The target is MORN repeat-containing protein 2 from Eumetazoa, possibly a single domain of it.

Target sequence: MPAPPVLKGVYIFPNGDRYDGEYVMIDGNLQRNGYGTHTTPDGHRYEGQWIADRMLGKGCLTHPSGASYDGEFMDNKFHGRGKYSWPDGSYVMCNFNDNLLNGQGTYVDPRGQAWVGNFNKLQANNLRFVLNMKT

Starting minibinder: MDKKEIKEIKKLAKEIVKKKGKIDKKFIKKIIKKYDKIYKRLSKKHPSDSPSSALKRLTFSGYKIELIILLILLGSEEEYEELLKNN

Computed backbone of the complex, before any changes:
């Protein structure tokens, strides 16, 4: 069976959210599917891949604070390889599972100092300071 | 409302780590508990798995990630305290 045709356009939801991108029509309902940008009136923004109305694949989520996640998503969650950045210039690059750090990663603080280790929820193993003064 | 509360808790945790040299795990865990309480309230406010609700929950997950990193850094207390002695 061929997949439904992918359409493209802008849709404004009743709650004020805005979607600009690719979608399909399933039983008369719009489903985000393909590449697109979804924004909220509060300033949340996701730009990336969608499958069946879910963030899945590569994308970038920007919070109203200016913090952002750039990486892989699964089922509307941070999942896989990604980079979480904060407005003060700090960031973490790690694998994520169910929105939490899970695997080998690097945290760089606002001063550019790096810490490398294996992050697992509330713990890190073999965390080592790595001099990264040259940002 | 909720993003301001989260931002203030997050800023407080960072300021405490920066200003003192000896921040214990108990204090950071207390901040994480306040964050989890706010997260639970927002999850009830936005219970569906719609993209709009997911975006708001992911914002909270991001704030929690920063607090967890701060806790992890403090959780390596011997290494962290040694670094503070050498600074």
């Amino acid at each position: 069976m061929p997949a439904p045709p992918v359409l493209k356009g802008v849709y404004i939801f009743p709650n004020g959210d805005r979607y600009d991108g690719e979608y399909v029509m399933i039983d008369g309902n719009l489903q985000r599917n393909g590449y697109g940008t979804h924004t909220t009136p509060d300033g949340h923004r996701y730009e990336g891949q969608w499958i069946a109305d879910r963030m899945l694949g590569k994308g970038c989520l920007t919070h109203p604070s200016g913090a952002s996640y750039d990486g892989e998503f699964m089922d509307n969650k941070f999942h896989g390889r990604g980079k979480y950045s904060w407005p003060d210039g700090s960031y973490v690059m790690c694998n994520f599972n169910d929105n939490l750090l899970n695997g080998q990663g690097t945290y760089v603080d606002p001063r550019g100092q790096a810490w490398v280790g294996n992050f697992n929820k509330l713990q890190a193993n073999n965390l080592r300071f790595v001099l990264n003064m040259k940002t | 409302m909720d993003k301001k509360e989260i931002k203030e808790i997050k800023k407080l945790a960072k300021e405490i780590v920066k200003k003192k040299g000896k921040i214990d795990k108990k204090f950071i865990k207390k901040i994480i508990k306040k964050y989890d309480k706010i997260y639970k309230r927002l999850s009830k406010k936005h219970p569906s798995d719609s993209p709009s609700s997911a975006l708001k929950r992911l914002t909270f997950s991001g704030y929690k990630i920063e607090l967890i990193i701060l806790l992890i850094l403090l959780g390596s207390e011997e290494e962290y305290e040694e670094l503070l002695k050498n600074n």

All structures and binding effects here come from computation, not measurement.

Trial 1. What does L55T/E79K do to the starting design, the first baseline? Binder Leu55, in helix 3, rests against target His38, Met55 and Leu61, while binder Glu79 grazes target Leu127.

Prediction: The pair is predicted to weaken binding. No reliable bound structure emerges, so the new contacts are unknown. Threonine may be too short and polar to replace leucine, though either change could be responsible.

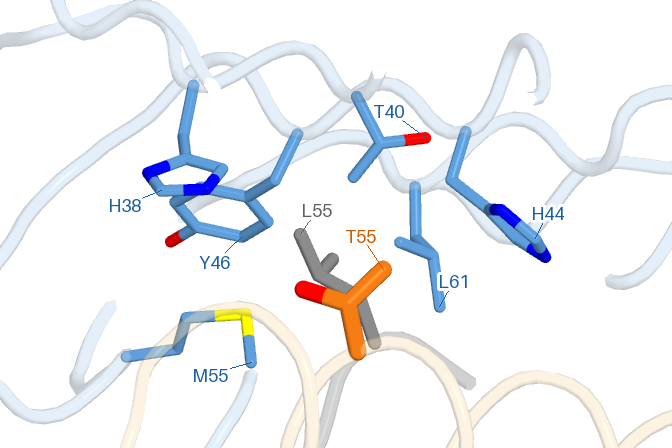
L55T (old side chain gray, new orange) with target His38, Met55 and Leu61 (blue). Here and below, any dashes link polar atoms that lie close in one sampled model; the text counts only contacts that most of the models share.

Trial 2. Binder Ser61 hydrogen-bonds to target Asn99, and binder Tyr63 brushes target Ser65 and Tyr84. How does S61Q/Y63W fare?

Prediction: The predicted effect is negative. The binder cannot be placed with confidence, so contacts offer no explanation. The bulky tryptophan may fit poorly, but it is not tested alone.

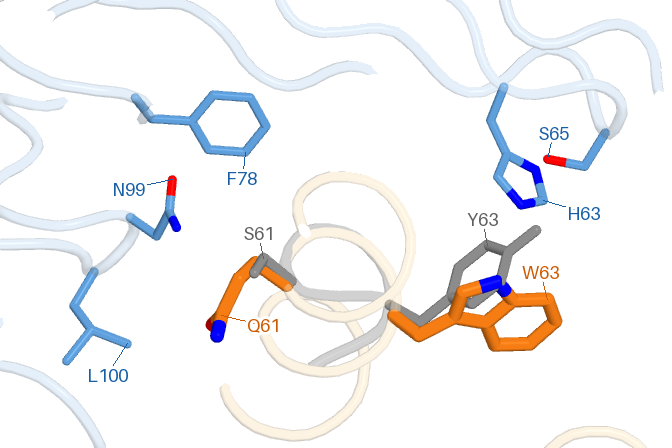
S61Q/Y63W with target His63, Ser65 and Asn99.

Trial 3. What follows from I72M/S76N/L83Y? Binder Ile72 contacts target Phe119, Leu122, Gln123 and Ala124. Binder Ser76 just reaches target Leu127, and binder Leu83 has no lasting target contact.

Prediction: These changes are predicted to be helpful and enter the baseline. Met72 lies against target Tyr107 and Leu127, binder Asn76 meets target Trp115, and Tyr83 stays off the interface. Flexible methionine may suit this hydrophobic patch better than branched isoleucine, although the credit cannot be divided.

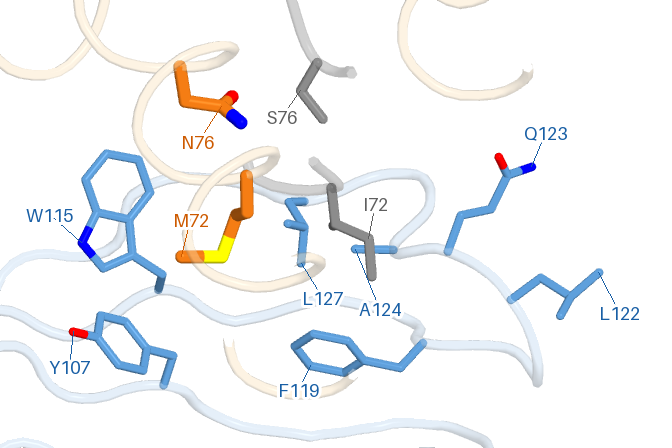
I72M/S76N with target Tyr107, Trp115, Phe119 and Leu127.

Trial 4. Binder Leu58 sits against target Met55, Leu61, Lys77 and Phe78, while binder Gly62 skims target His63 and Tyr84. What is the effect of L58T/G62R?

Prediction: The pair is predicted to be harmless, and the baseline stands. Thr58 keeps only target Phe78, while Arg62 lies along target His63 and Tyr84. Contact gained at one position may offset contact lost at the other.

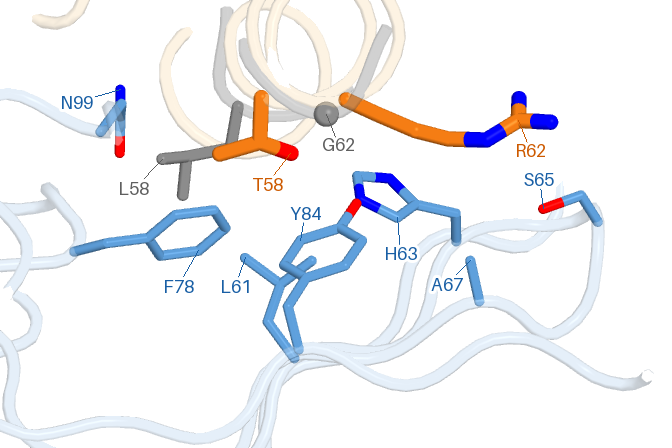
L58T/G62R with target Leu61, His63, Phe78 and Tyr84.

Trial 5. What about K29A/I65E/E66D? Binder Ile65 nestles among target Phe78, Tyr84, Trp86 and Phe96, and binder Glu66 hydrogen-bonds to the same Trp86. Binder Lys29 makes no stable target contact.

Prediction: The set is predicted to be very harmful, and no dependable complex is found. Burying a carboxylate among aromatic rings is the likely cost, since it must shed water. The shorter Asp66 might also miss its hydrogen bond.

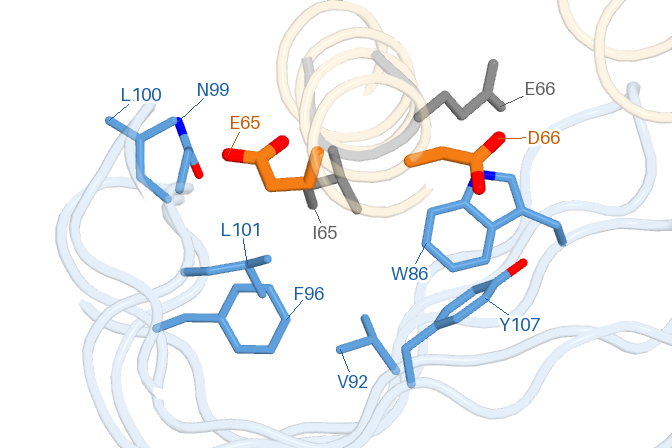
I65E/E66D with target Trp86, Phe96 and Leu101.

Trial 6. Binder Asp49, in the loop before helix 3, lightly touches target Arg54, and binder Thr59 hydrogen-bonds to target His44. What does D49N/T59E do?

Prediction: It is predicted to strengthen binding greatly and is carried forward. Asn49 leans on target Arg54 and hydrogen-bonds to target Asp75 and Asn76. Glu59 spans target His44, His63 and Pro64. Removing a negative charge near that aspartate may help, as may glutamate's longer reach, but neither is isolated.

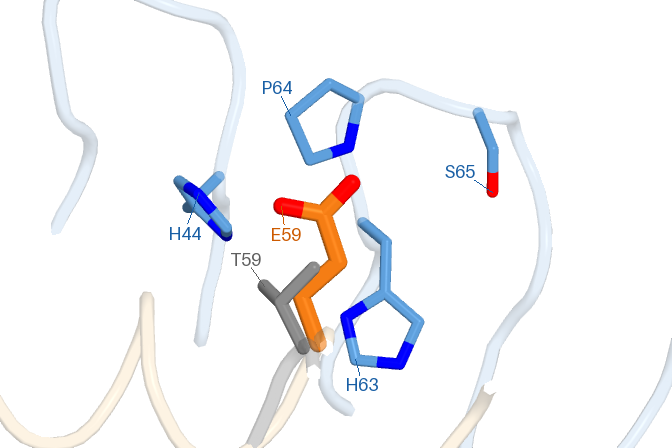
T59E with target His44, His63 and Pro64.

Trial 7. How does M1F/K25Q/L58H compare with the baseline? Binder Leu58 now contacts target Leu61 and Phe78, while binder Met1 and Lys25 have no steady partner on the target.

Prediction: The changes are predicted to be harmful. His58 keeps leucine's partners and adds hydrogen bonds to target Asn99 and the backbone of target Asn76. Gln25 grazes target Gln123 and Ala124, and Phe1 stays clear. The new bonds may not repay the cost of partly burying a polar ring.

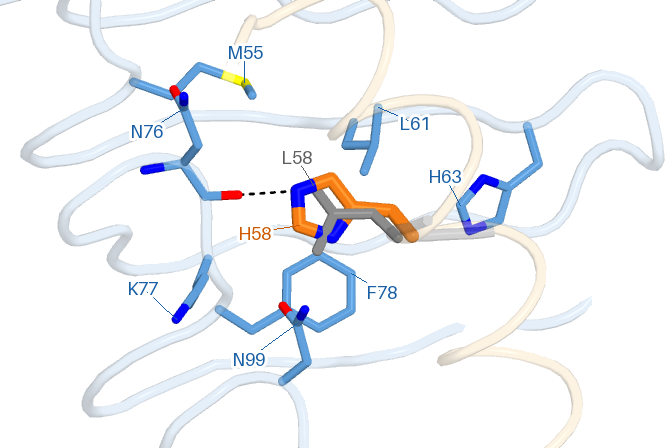
L58H with target Leu61, Asn76, Phe78 and Asn99.

Trial 8. Binder Ile32 brushes target Leu122, binder Leu55 rests on target His44, Met55 and Leu61, and binder Lys56 forms a salt bridge with target Asp42. What happens with I32K/L55E/K56R?

Prediction: The predicted effect is strongly negative. Lys32 hydrogen-bonds to the backbone of target Leu122, and Arg56 preserves the salt bridge. Glu55 pairs with target Arg32 but leaves target His44 and Leu61, and binder Asn49 loses its hydrogen bonds. A new ion pair probably cannot replace leucine's hydrophobic fit.

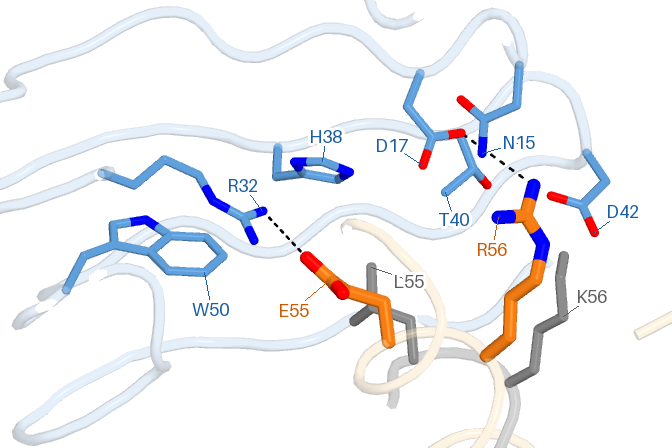
L55E/K56R with target Arg32, His38 and Asp42.

Trial 9. What does P51K/I65M bring? Binder Pro51 lies against target Arg32 and Trp50, and binder Ile65 against target Phe78, Tyr84, Trp86, Phe96 and Leu101.

Prediction: The pair is predicted to weaken binding sharply. Met65 keeps the same neighbors. Lys51 gains a salt bridge to target Asp53, but leaves target Trp50 and approaches the like charge of target Arg32. Binder Asn49 again loses its hydrogen bonds. Repulsion and the loss of proline's rigidity are plausible causes, though Met65 may contribute.

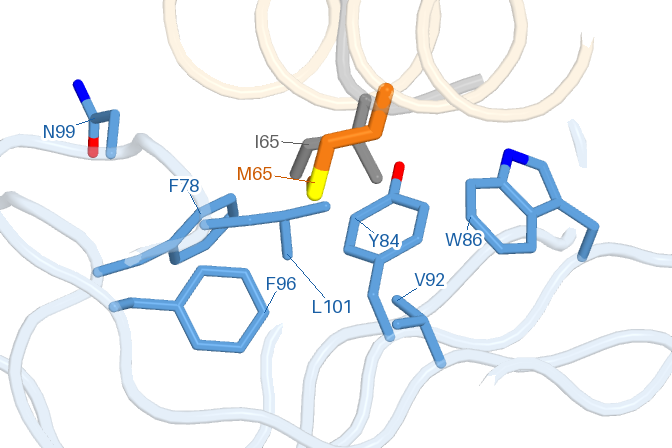
I65M with target Phe78, Tyr84, Trp86 and Phe96.

Trial 10. Binder Ala54 touches target Asn76, and binder Leu58 touches target Leu61 and Phe78. How does A54K/L58E turn out?

Prediction: It is predicted to be highly harmful, leaving the binder's placement uncertain. Glutamate probably suits the nonpolar patch poorly, and lysine may crowd the space that alanine occupies.

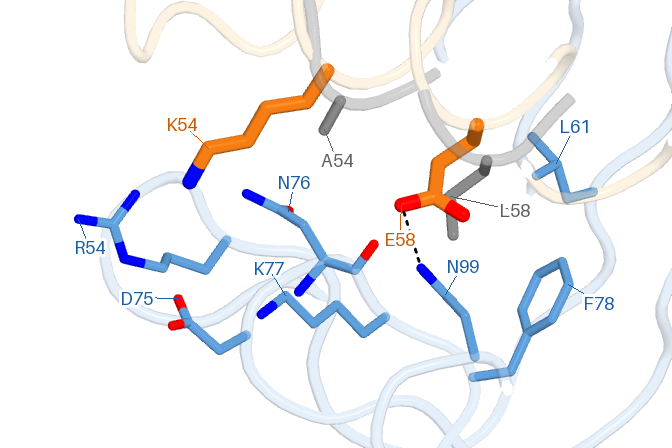
A54K/L58E with target Leu61, Asn76 and Phe78.

Trial 11. What results from K25E/I32F/S61A? Binder Lys25 is off the interface, binder Ile32 only skims target Leu122, and binder Ser61 hydrogen-bonds to target Asn99.

Prediction: The predicted effect is positive, and this design becomes the baseline. Phe32 settles against target Leu122, Ala61 touches target Asn99 without a hydrogen bond, and Glu25 stays clear. Binder Leu58 adds contact with target Met55 and Asn76. Better packing seems to outweigh the hydrogen bonds lost at binder positions 49, 52 and 61, though no single change can be credited.

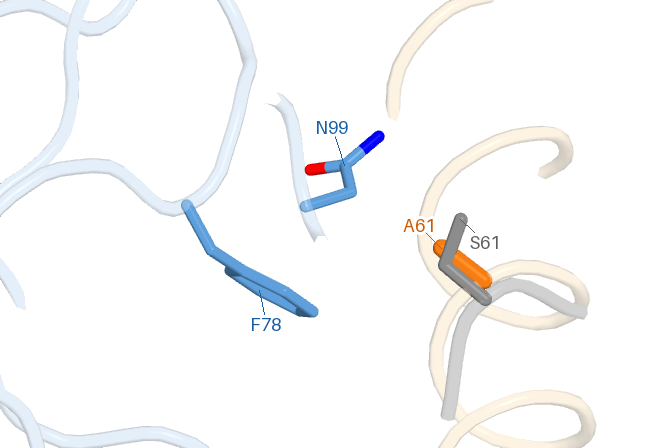
S61A with target Phe78 and Asn99.

Trial 12. Binder Ile65 occupies the aromatic cluster around target Trp86, binder Ile69 meets target Val92, Tyr107 and Phe119, and binder Gly75 has no steady target contact. What does I65V/I69V/G75I do?

Prediction: The predicted effect is neutral, so the changes are not kept. Val65 contacts target Tyr84, Trp86 and Leu101, Val69 retains only target Tyr107, and Ile75 finds no partner. The valines presumably preserve enough hydrophobic surface.

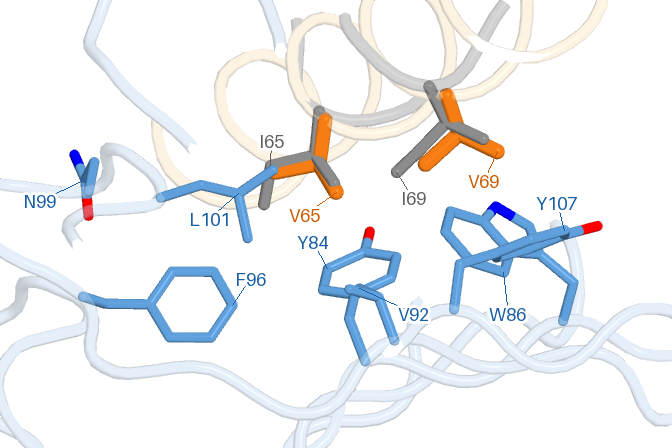
I65V/I69V with target Tyr84, Trp86, Leu101 and Tyr107.

Trial 13. And I65V/I68T/G75I? Binder Ile65 and Gly75 start as before, while binder Ile68 sits at the fringe of target Leu101, Phe119 and Leu122.

Prediction: This set is predicted to be harmless, with no change of baseline. Val65 repeats its contacts, Thr68 rests on target Leu101 and Leu122, and Ile75 grazes the latter. Position 68 may be peripheral enough to accept a small polar residue.

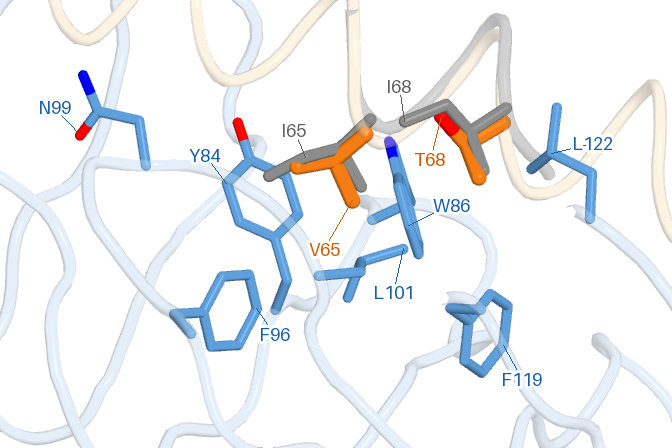
I65V/I68T with target Trp86, Leu101 and Leu122.

Trial 14. Binder Ala61 touches target Asn99, and binder Leu73 lies against target Tyr107 and Trp115. How does A61R/L73R fare?

Prediction: It is predicted to neither strengthen nor weaken binding, and is not adopted. Arg61 still meets target Asn99, and Arg73 keeps target Tyr107 but loses the tryptophan. Each arginine may pack with its hydrocarbon stem while leaving its charge in water.

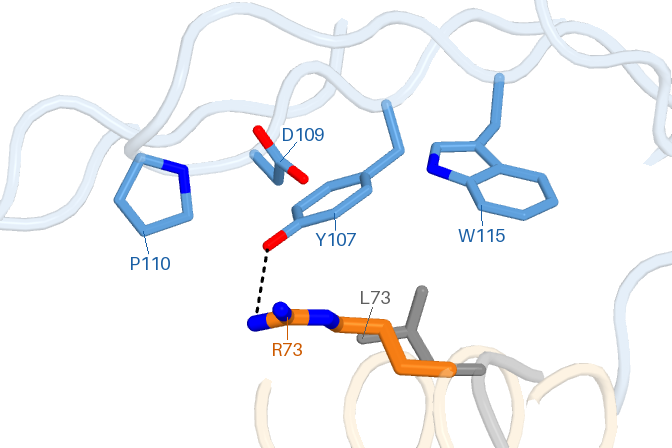
L73R with target Tyr107 and Trp115.

Trial 15. What comes of I65V/E79Y? Binder Ile65 contacts target Phe78, Tyr84, Trp86 and Phe96, and binder Glu79, in helix 4, now touches target Trp115.

Prediction: The baseline stays, as the predicted effect is negligible. Val65 again meets target Tyr84, Trp86 and Leu101, and Tyr79 takes over the contact with target Trp115. An aromatic ring apparently adds little at this edge.

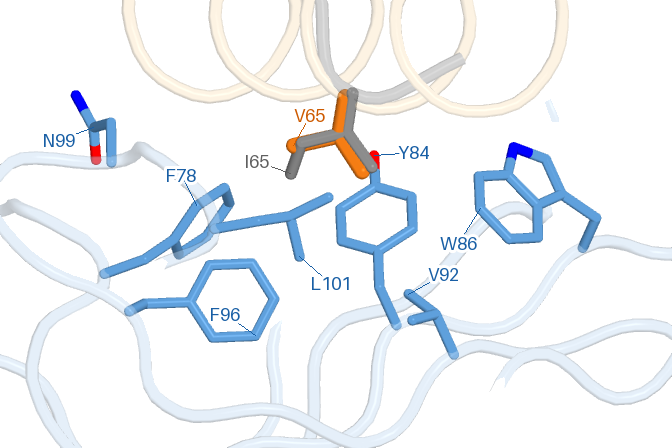
I65V with target Phe78, Tyr84, Trp86 and Leu101.

Trial 16. Binder Asn49 leans on target Arg54, binder Ala61 touches target Asn99, and binder Asn87 brushes target Arg111. What does N49S/A61V/N87T do?

Prediction: The changes are predicted to be harmless but are not carried forward. Ser49 keeps target Arg54 and makes a backbone hydrogen bond with target Asn76, Val61 adds target Phe78, and Thr87 has no lasting contact. Packing lost at binder Leu58 and Ile65 may cancel these gains.

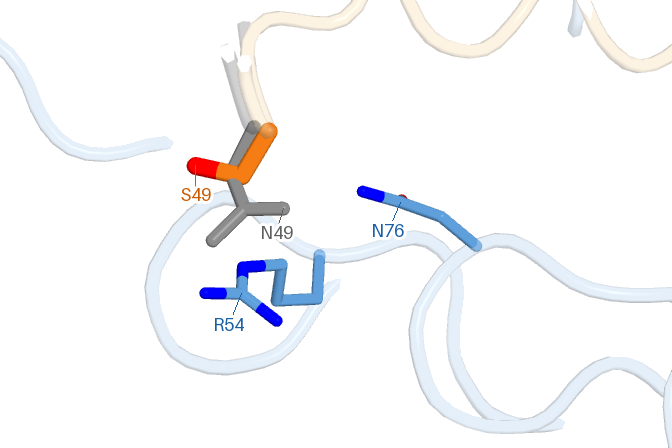
N49S with target Arg54 and Asn76.

The best design is that of trial 11, which combines I72M/S76N/L83Y, D49N/T59E and K25E/I32F/S61A. It is predicted to bind far better than the start, with a confidently modelled interface.

Final sequence: MDKKEIKEIKKLAKEIVKKKGKIDEKFIKKIFKKYDKIYKRLSKKHPSNSPSSALKRLEFAGYKIELIILLMLLGNEEEYEEYLKNN

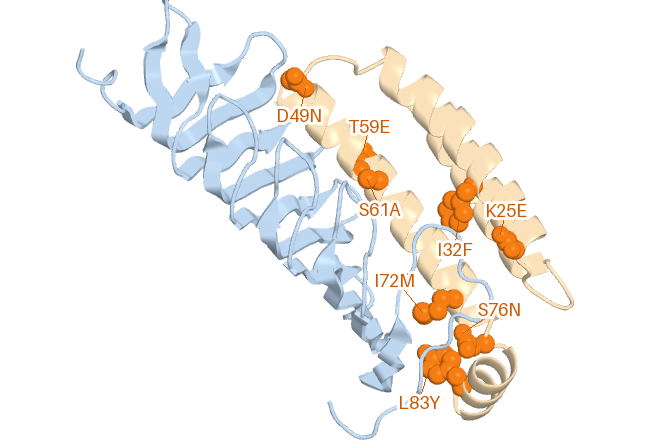
The final complex, with the target pale blue, the binder pale orange and side chains that differ from the start as orange spheres.

The predictions favor a binder whose helix 3 lays a largely nonpolar face across the target's strands. Binder Pro51 meets target Trp50, binder Leu55 and Leu58 cover the patch around target Met55 and Leu61, and binder Ile65 and Ile69 contact the aromatic region around target Trp86 and Tyr107, where valine also serves. Binder Lys56 supplies a salt bridge to target Asp42.

Around this core they favor a neutral polar residue at binder position 49, glutamate at 59 beside the target's histidines, methionine at 72 and phenylalanine at 32, although each arrives with other changes. Binder positions 61, 68, 73 and 79 appear more permissive. The predictions argue against charges at binder positions 51, 55, 58 and 65, and more tentatively against threonine at 55, histidine at 58, lysine at 54 and tryptophan at 63. In these models, added hydrogen bonds and salt bridges do not make up for lost hydrophobic side chains in the core.